# Tuning a helical minibinder against an SMI1/KNR4 family protein

The starting design was an 89-residue minibinder that laid two helices against an SMI1/KNR4 family protein from Actinomycetes. All structures here were predicted, and every binding outcome was inferred from them, not measured.

Target: MNEHAFPPALADLAKYGSSSHPEFQMYEEFEAPEETAWWFRLWTGNDEVDGREFRFFCMEGAGGYTGLWLTREGRPLEAQPVVYLGSEGEIAVMASDVGSFLWLLAQGWGPHEVTEEREPGPVDPDLVRIAERNAPGGRREPAAIVRQAREEFPHFTEVIGAMCR

Starting binder: GKEQRRRRKLRILRRILEAIRKFDFDGPEGRRRYRRIARILRRFVRRSGDPELEEMYEELEELIENPGDNEEIKEVLIRLIEALIEALQ

On the binder's first helix, Ile12, Ile16 and Ala19 covered target Trp43 and Leu42, while Arg15 hydrogen-bonded to the target backbone. The second helix presented a row of arginines to an acidic surface: Arg33 and Arg36 paired with target Glu35 and Glu31 at one end, and Arg43 and Arg47 with the cluster around target Glu88 and Glu116 at the other. Each step mutated the best binder so far, the parent sequence.

## 1. Arg36 to Leu

Binder Arg36 formed a salt bridge with target Glu31, hydrogen-bonded to Tyr27 and lay against Trp39 and Met59. Leucine was predicted to weaken binding and was dropped. It touched target Trp38, Trp39 and Met59, but these nonpolar contacts apparently could not replace the polar ones.

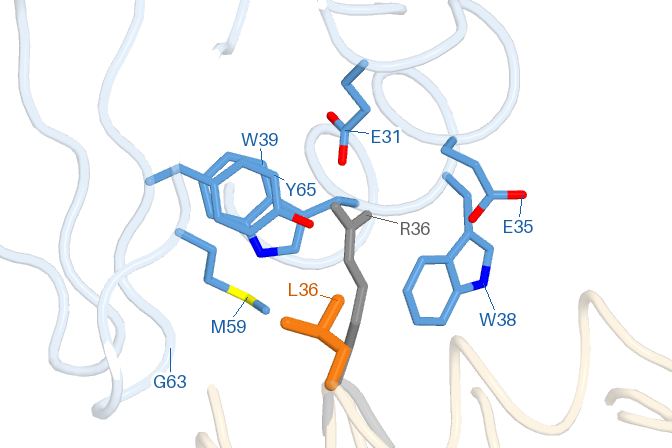
Arg36 to Leu near target Glu31, Trp38, Trp39 and Met59, with the old side chain gray, the new one orange and target residues blue. Only one of the repeated predictions is pictured each time, with dashes for its possible hydrogen bonds; the text counts only contacts that most of the models share.

## 2. Glu29 to Asp

Binder Glu29 sat near a like charge, target Glu35. With aspartate the design was predicted to bind better, and it became the parent sequence. Asp29 remained close to that glutamate, while binder Arg36 gained contact with target Trp38. The shorter side chain may have eased the repulsion, though the contacts did not establish this.

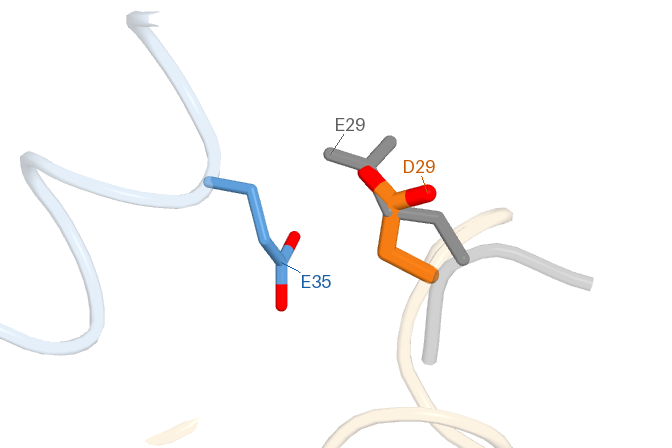
Glu29 to Asp beside target Glu35.

## 3. Ile40 to Phe and Arg47 to Tyr

Binder Ile40 touched target Ser87, and binder Arg47 made salt bridges with target Glu88 and Glu116. The double mutant was expected to be a weaker binder and was set aside. Phe40 added contact with target Trp39, Tyr47 kept only uncharged contact with target Glu88, and the first helix lost contacts through Ile12 and Ala19. Either added bulk or lost charge could have been responsible.

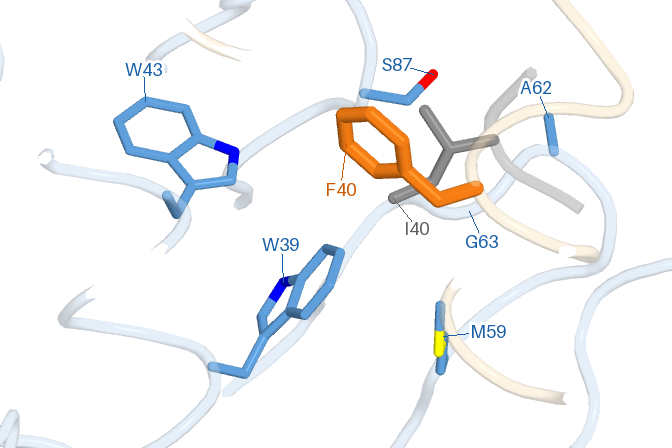
Ile40 to Phe among target Trp39, Trp43, Met59 and Ser87.

## 4. Arg43 to Lys

Binder Arg43 hydrogen-bonded to target Ser87 and paired with Glu88, Glu90 and Glu116. The lysine variant was predicted to bind worse, so arginine stayed. Lys43 still paired with target Glu90 and Glu116 but lost the Ser87 bond and the Glu88 salt bridge. An amine probably could not span as many partners as the broad guanidinium group.

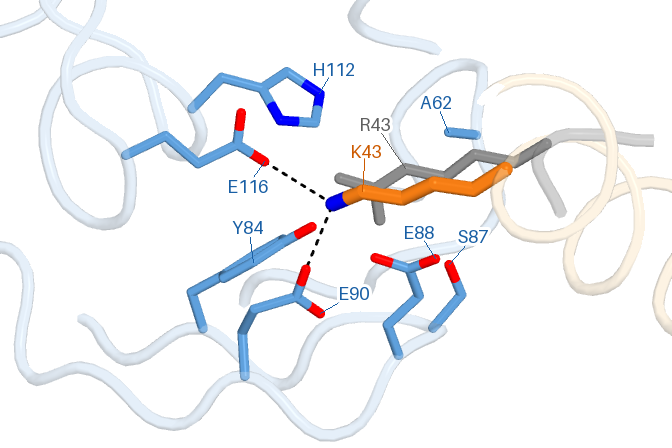
Arg43 to Lys among target Ser87, Glu88, Glu90 and Glu116.

## 5. Phe23 to Met

Phe23, in the loop after the binder's first helix, rested on target Trp38. Methionine was predicted to strengthen binding and was carried forward. It only grazed Trp38; elsewhere, binder Arg36 gained a hydrogen bond to target Tyr27, and binder Lys22 lost its salt bridge with target Asp47. These mixed changes did not explain the gain.

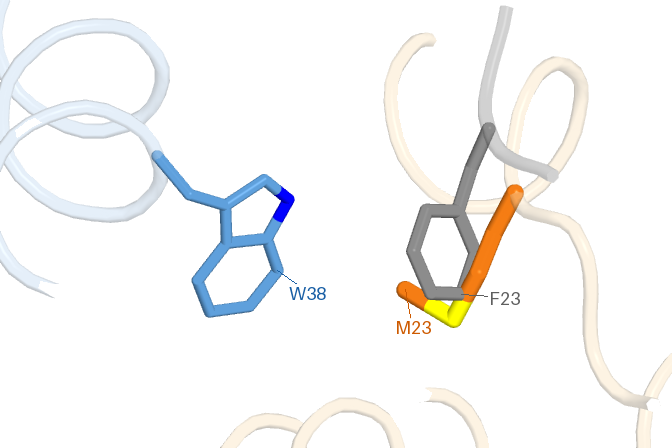
Phe23 to Met beside target Trp38.

## 6. Ile40 to Tyr

Binder Ile40 now sat among target Trp39, Gly63 and Ser87. Tyrosine was expected to make a weaker binder and was not kept. Although it hydrogen-bonded to the backbone of target Ser87, binder Arg15 lost its bonds to the backbone of target Trp43 and Thr44. As in step 3, a ring here may have nudged the first helix out of position.

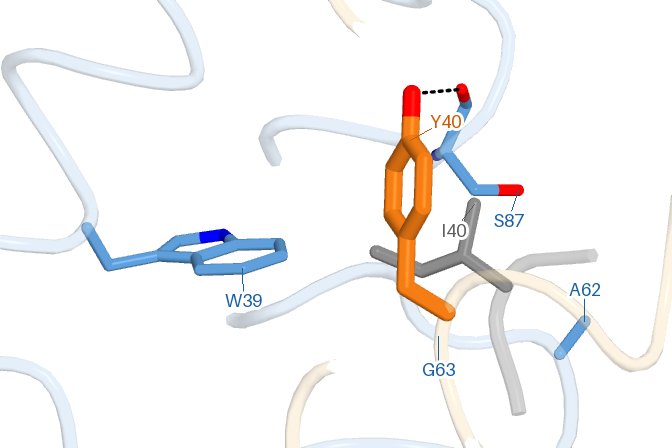
Ile40 to Tyr among target Trp39, Ala62, Gly63 and Ser87.

## 7. Arg32 to Asn

In the parent sequence, Arg32 formed a salt bridge with target Glu35. The mutation was predicted to weaken binding and was discarded. Asn32 made no lasting contact with the target, presumably because it lacked both the reach and the charge.

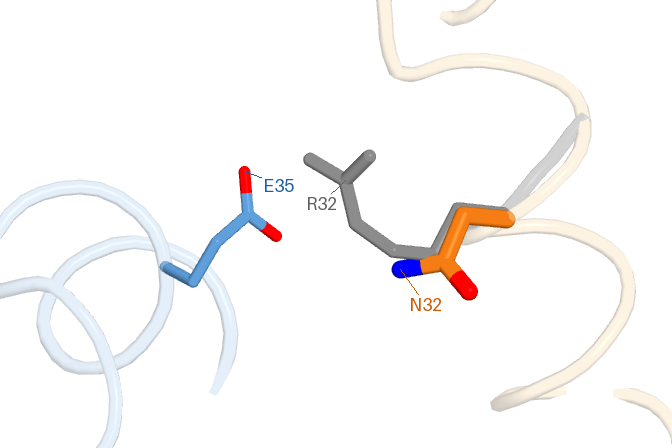
Arg32 to Asn near target Glu35.

## 8. Arg39 to Glu

Binder Arg39 hydrogen-bonded to target Gln25 and lay across Met59, Gly61 and Gly63. With the charge reversed, the design was predicted to bind far worse, and the parent sequence stood. Glu39 lost the hydrogen bond and merely brushed that stretch of the target. A carboxylate was probably unwelcome against so acidic a protein.

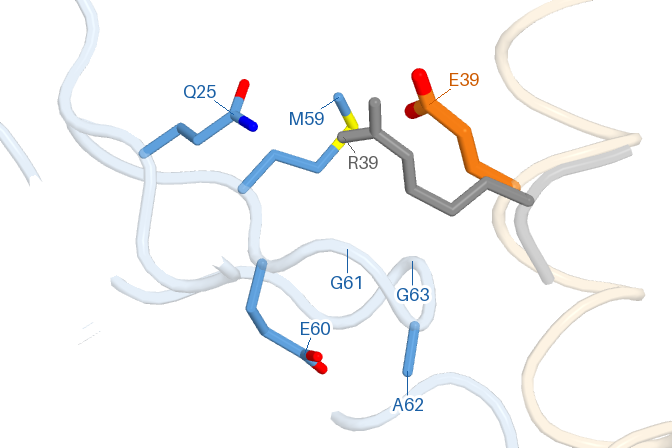
Arg39 to Glu near target Gln25 and the stretch from Met59 to Gly63.

## 9. Arg33 to Met

Binder Arg33 paired with target Glu35 and leaned on Trp38. Methionine was predicted to weaken binding sharply and was dropped. It kept the tryptophan contact but lost the glutamate, and binder Arg15 again let go of the backbone of target Trp43 and Thr44. Position 33 seemed to need a polar link to target Glu35.

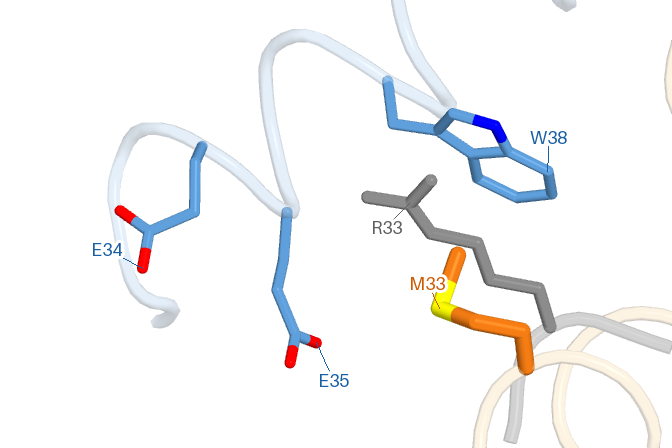
Arg33 to Met near target Glu34, Glu35 and Trp38.

## 10. Arg36 to Lys

Binder Arg36 by now paired with target Glu31 and Glu35, hydrogen-bonded to Tyr27 and Tyr65, and touched Met59. The lysine variant was expected to be a stronger binder and became the parent sequence. Lys36 kept the salt bridges, the Tyr65 bond and the Met59 contact, but lost Tyr27. Taken with step 1, this suggested that positive charge mattered here, though it left unclear why lysine beat arginine.

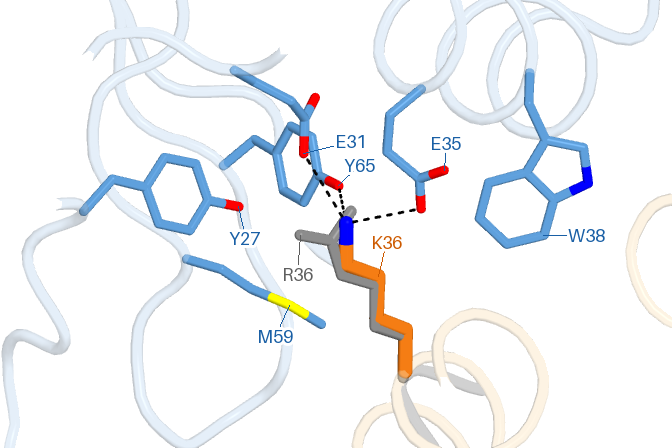
Arg36 to Lys among target Tyr27, Glu31, Glu35, Met59 and Tyr65.

## 11. Ile16 to Val and Ile40 to Met

Binder Ile16 only skimmed target Leu42, while binder Ile40 touched target Gly63 and Ser87. Together the mutations were predicted to strengthen binding, and both were kept. Val16 remained peripheral, Met40 added contact with target Leu42, and binder Arg8 gained a hydrogen bond to the backbone of target Glu88. Flexible methionine may have fitted where rigid rings did not, but neither mutation was tested alone.

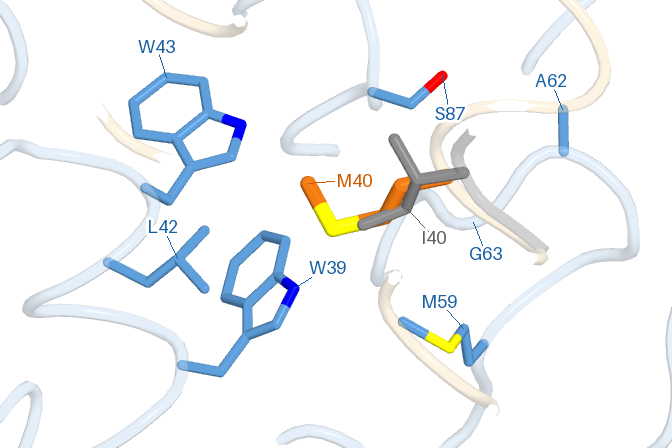
Ile40 to Met among target Trp39, Leu42, Gly63 and Ser87.

## 12. Arg8 to Lys and Ile37 to Trp

Binder Arg8 hydrogen-bonded to the backbone of target Glu88 and Gly89, and binder Ile37 nestled against target Trp38 and Leu42. This variant was predicted to bind far worse, and neither mutation was retained. Lys8 lost the backbone bonds, Trp37 lost target Leu42, and binder Ile12 and Arg15 also shed contacts. The large indole may have pried the surfaces apart, although its effect could not be separated from the lysine's.

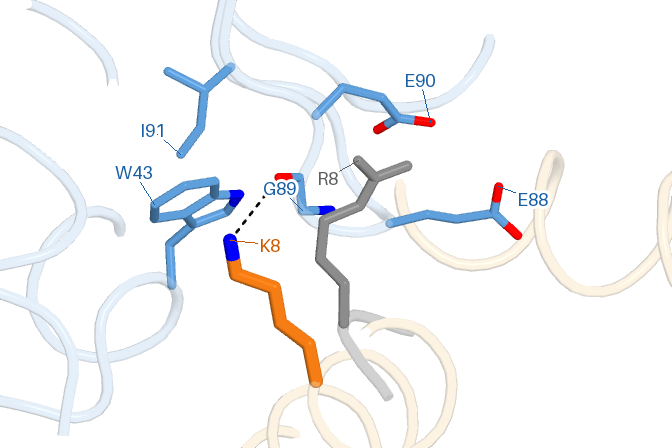
Arg8 to Lys near target Trp43, Glu88, Gly89 and Glu90.

## 13. Arg47 to Asp

Binder Arg47 paired with target Glu88 and Glu116 but also lay near target Arg118. Predicted binding was about the same with aspartate, so the parent sequence stood. The new side chain lost the salt bridges and faced the like charge of target Glu88. Relief from target Arg118, plus a regained salt bridge from binder Lys22 to target Asp47, may have offset the cost.

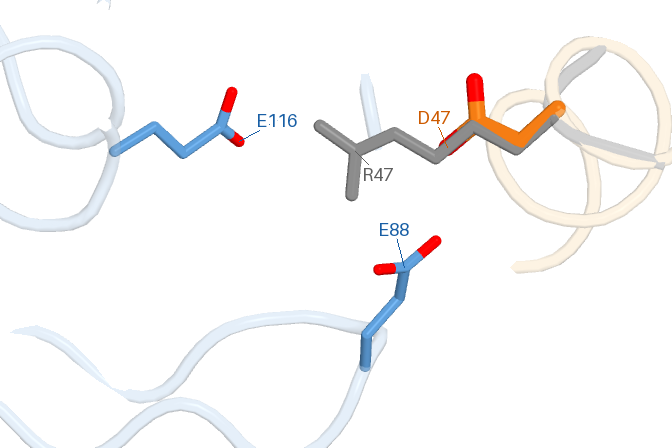
Arg47 to Asp near target Glu88 and Glu116.

## 14. Arg8 to Thr

Binder Arg8, which bonded to the backbone of target Glu88 and Gly89, was now mutated alone. The variant was expected to bind about as well and was not adopted. Thr8 scarcely reached the target and binder Arg15 lost its backbone bonds, but binder Arg11 engaged target Trp43, Thr44 and Cys164, perhaps compensating. This tolerance pointed to Trp37 as the likelier problem in step 12, without proving it.

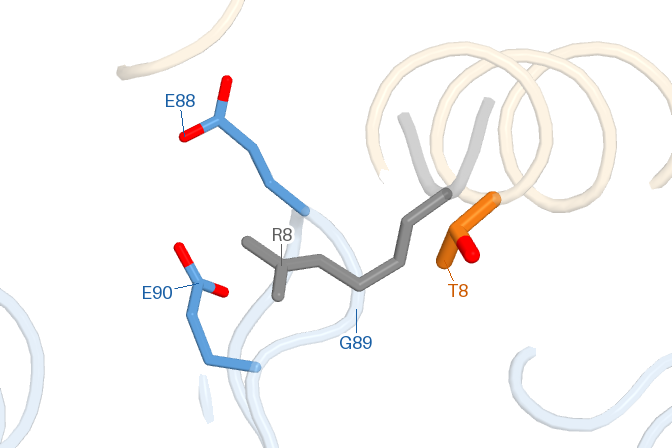
Arg8 to Thr near target Glu88, Gly89 and Glu90.

## 15. Arg33 to His

Binder Arg33 still paired with target Glu35 and rested on Trp38. Histidine left predicted binding essentially unchanged, and arginine stayed. His33 hydrogen-bonded to both target residues while lying against the tryptophan. Set beside the methionine result, this suggested that hydrogen bonding could stand in for the salt bridge.

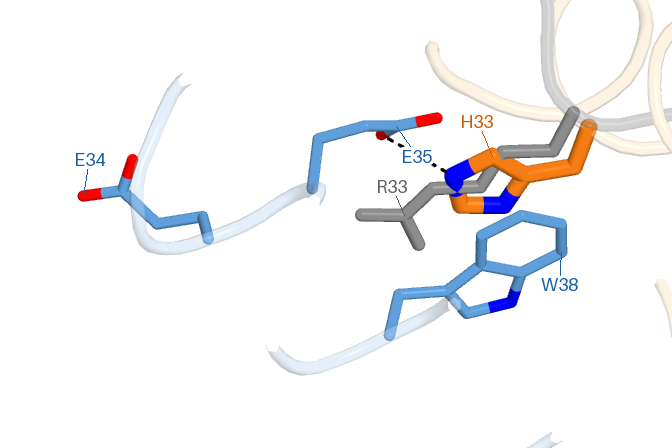
Arg33 to His near target Glu34, Glu35 and Trp38.

## 16. Phe44 to Tyr

Binder Phe44 lay against target Ser87 and Glu88. The tyrosine variant was predicted to bind about equally well and was not carried forward. Tyr44 kept those contacts and hydrogen-bonded to the backbone of target Ser87, but binder Arg43 lost its own bond to that serine. The exchange may simply have been even.

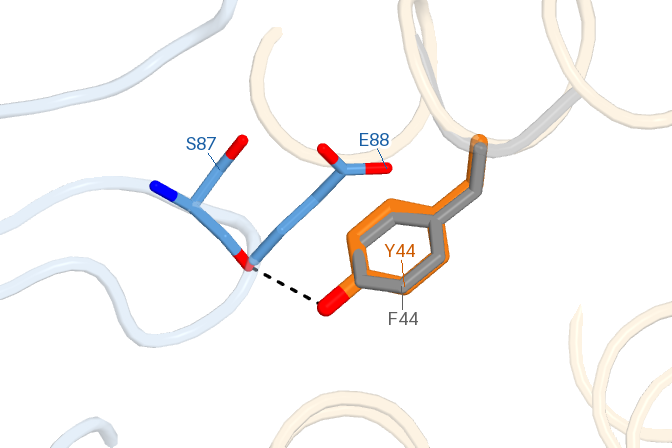
Phe44 to Tyr beside target Ser87 and Glu88.

## 17. Arg33 to Trp

Tryptophan replaced binder Arg33, the partner of target Glu35 and Trp38. The result was expected to be a much weaker binder and was discarded. Trp33 touched both residues but made no polar bond to either, and binder Ala19, Met40 and Arg43 lost interactions. Mere contact with the glutamate was apparently not enough, and the bulk may have shifted the binder.

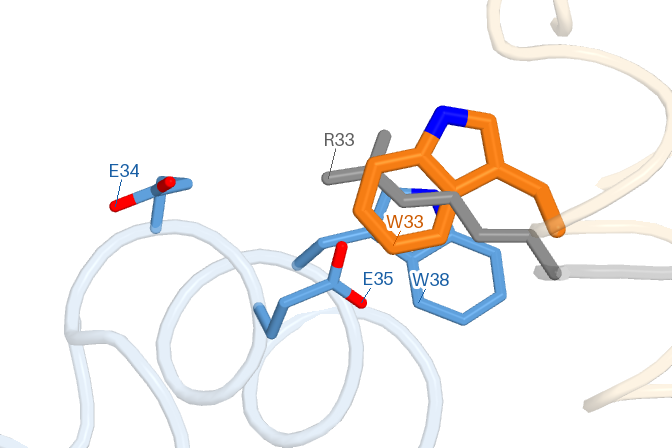
Arg33 to Trp near target Glu34, Glu35 and Trp38.

## The final design and what the target wants

The best design came from step 11 and was predicted to bind far better than the start, with a confidently modelled interface. It carried Ile16 to Val, Phe23 to Met, Glu29 to Asp, Arg36 to Lys and Ile40 to Met.

Final binder: GKEQRRRRKLRILRRVLEAIRKMDFDGPDGRRRYRKIARMLRRFVRRSGDPELEEMYEELEELIENPGDNEEIKEVLIRLIEALIEALQ

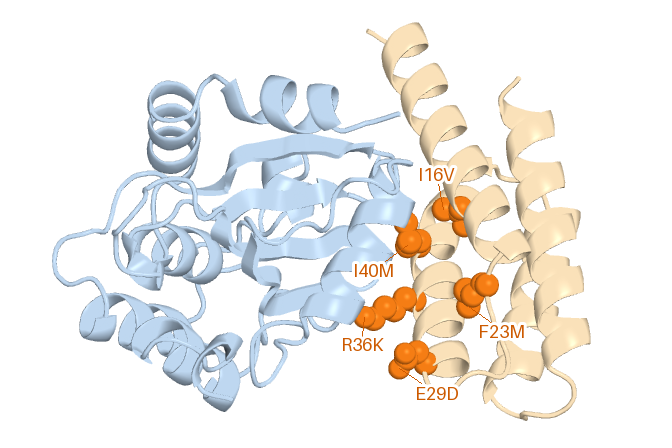
The final complex, with the target pale blue, the binder pale orange and side chains that differ from the start as orange spheres.

The predictions favored long, positively charged side chains along the binder's second helix: Arg32 and Lys36 at the acidic patch of target Glu31 and Glu35, Arg39 across target Met59 to Gly63, and Arg43 among target Ser87, Glu88, Glu90 and Glu116. Binder position 33 did best with a polar bond to target Glu35, from arginine or histidine.

Between the charged ends, the favored design used moderately sized nonpolar residues, Ile12, Ala19, Ile37 and Met40, to cover target Trp38, Leu42 and Trp43, with binder Arg15 holding the adjacent backbone. Binder positions 8, 44 and 47 each tolerated the single substitution tried there. The predictions argued against nonpolar replacements at binder positions 33 and 36, a short neutral residue at 32, an acid at 39, lysine at 43, and aromatic bulk at 40 and possibly 37.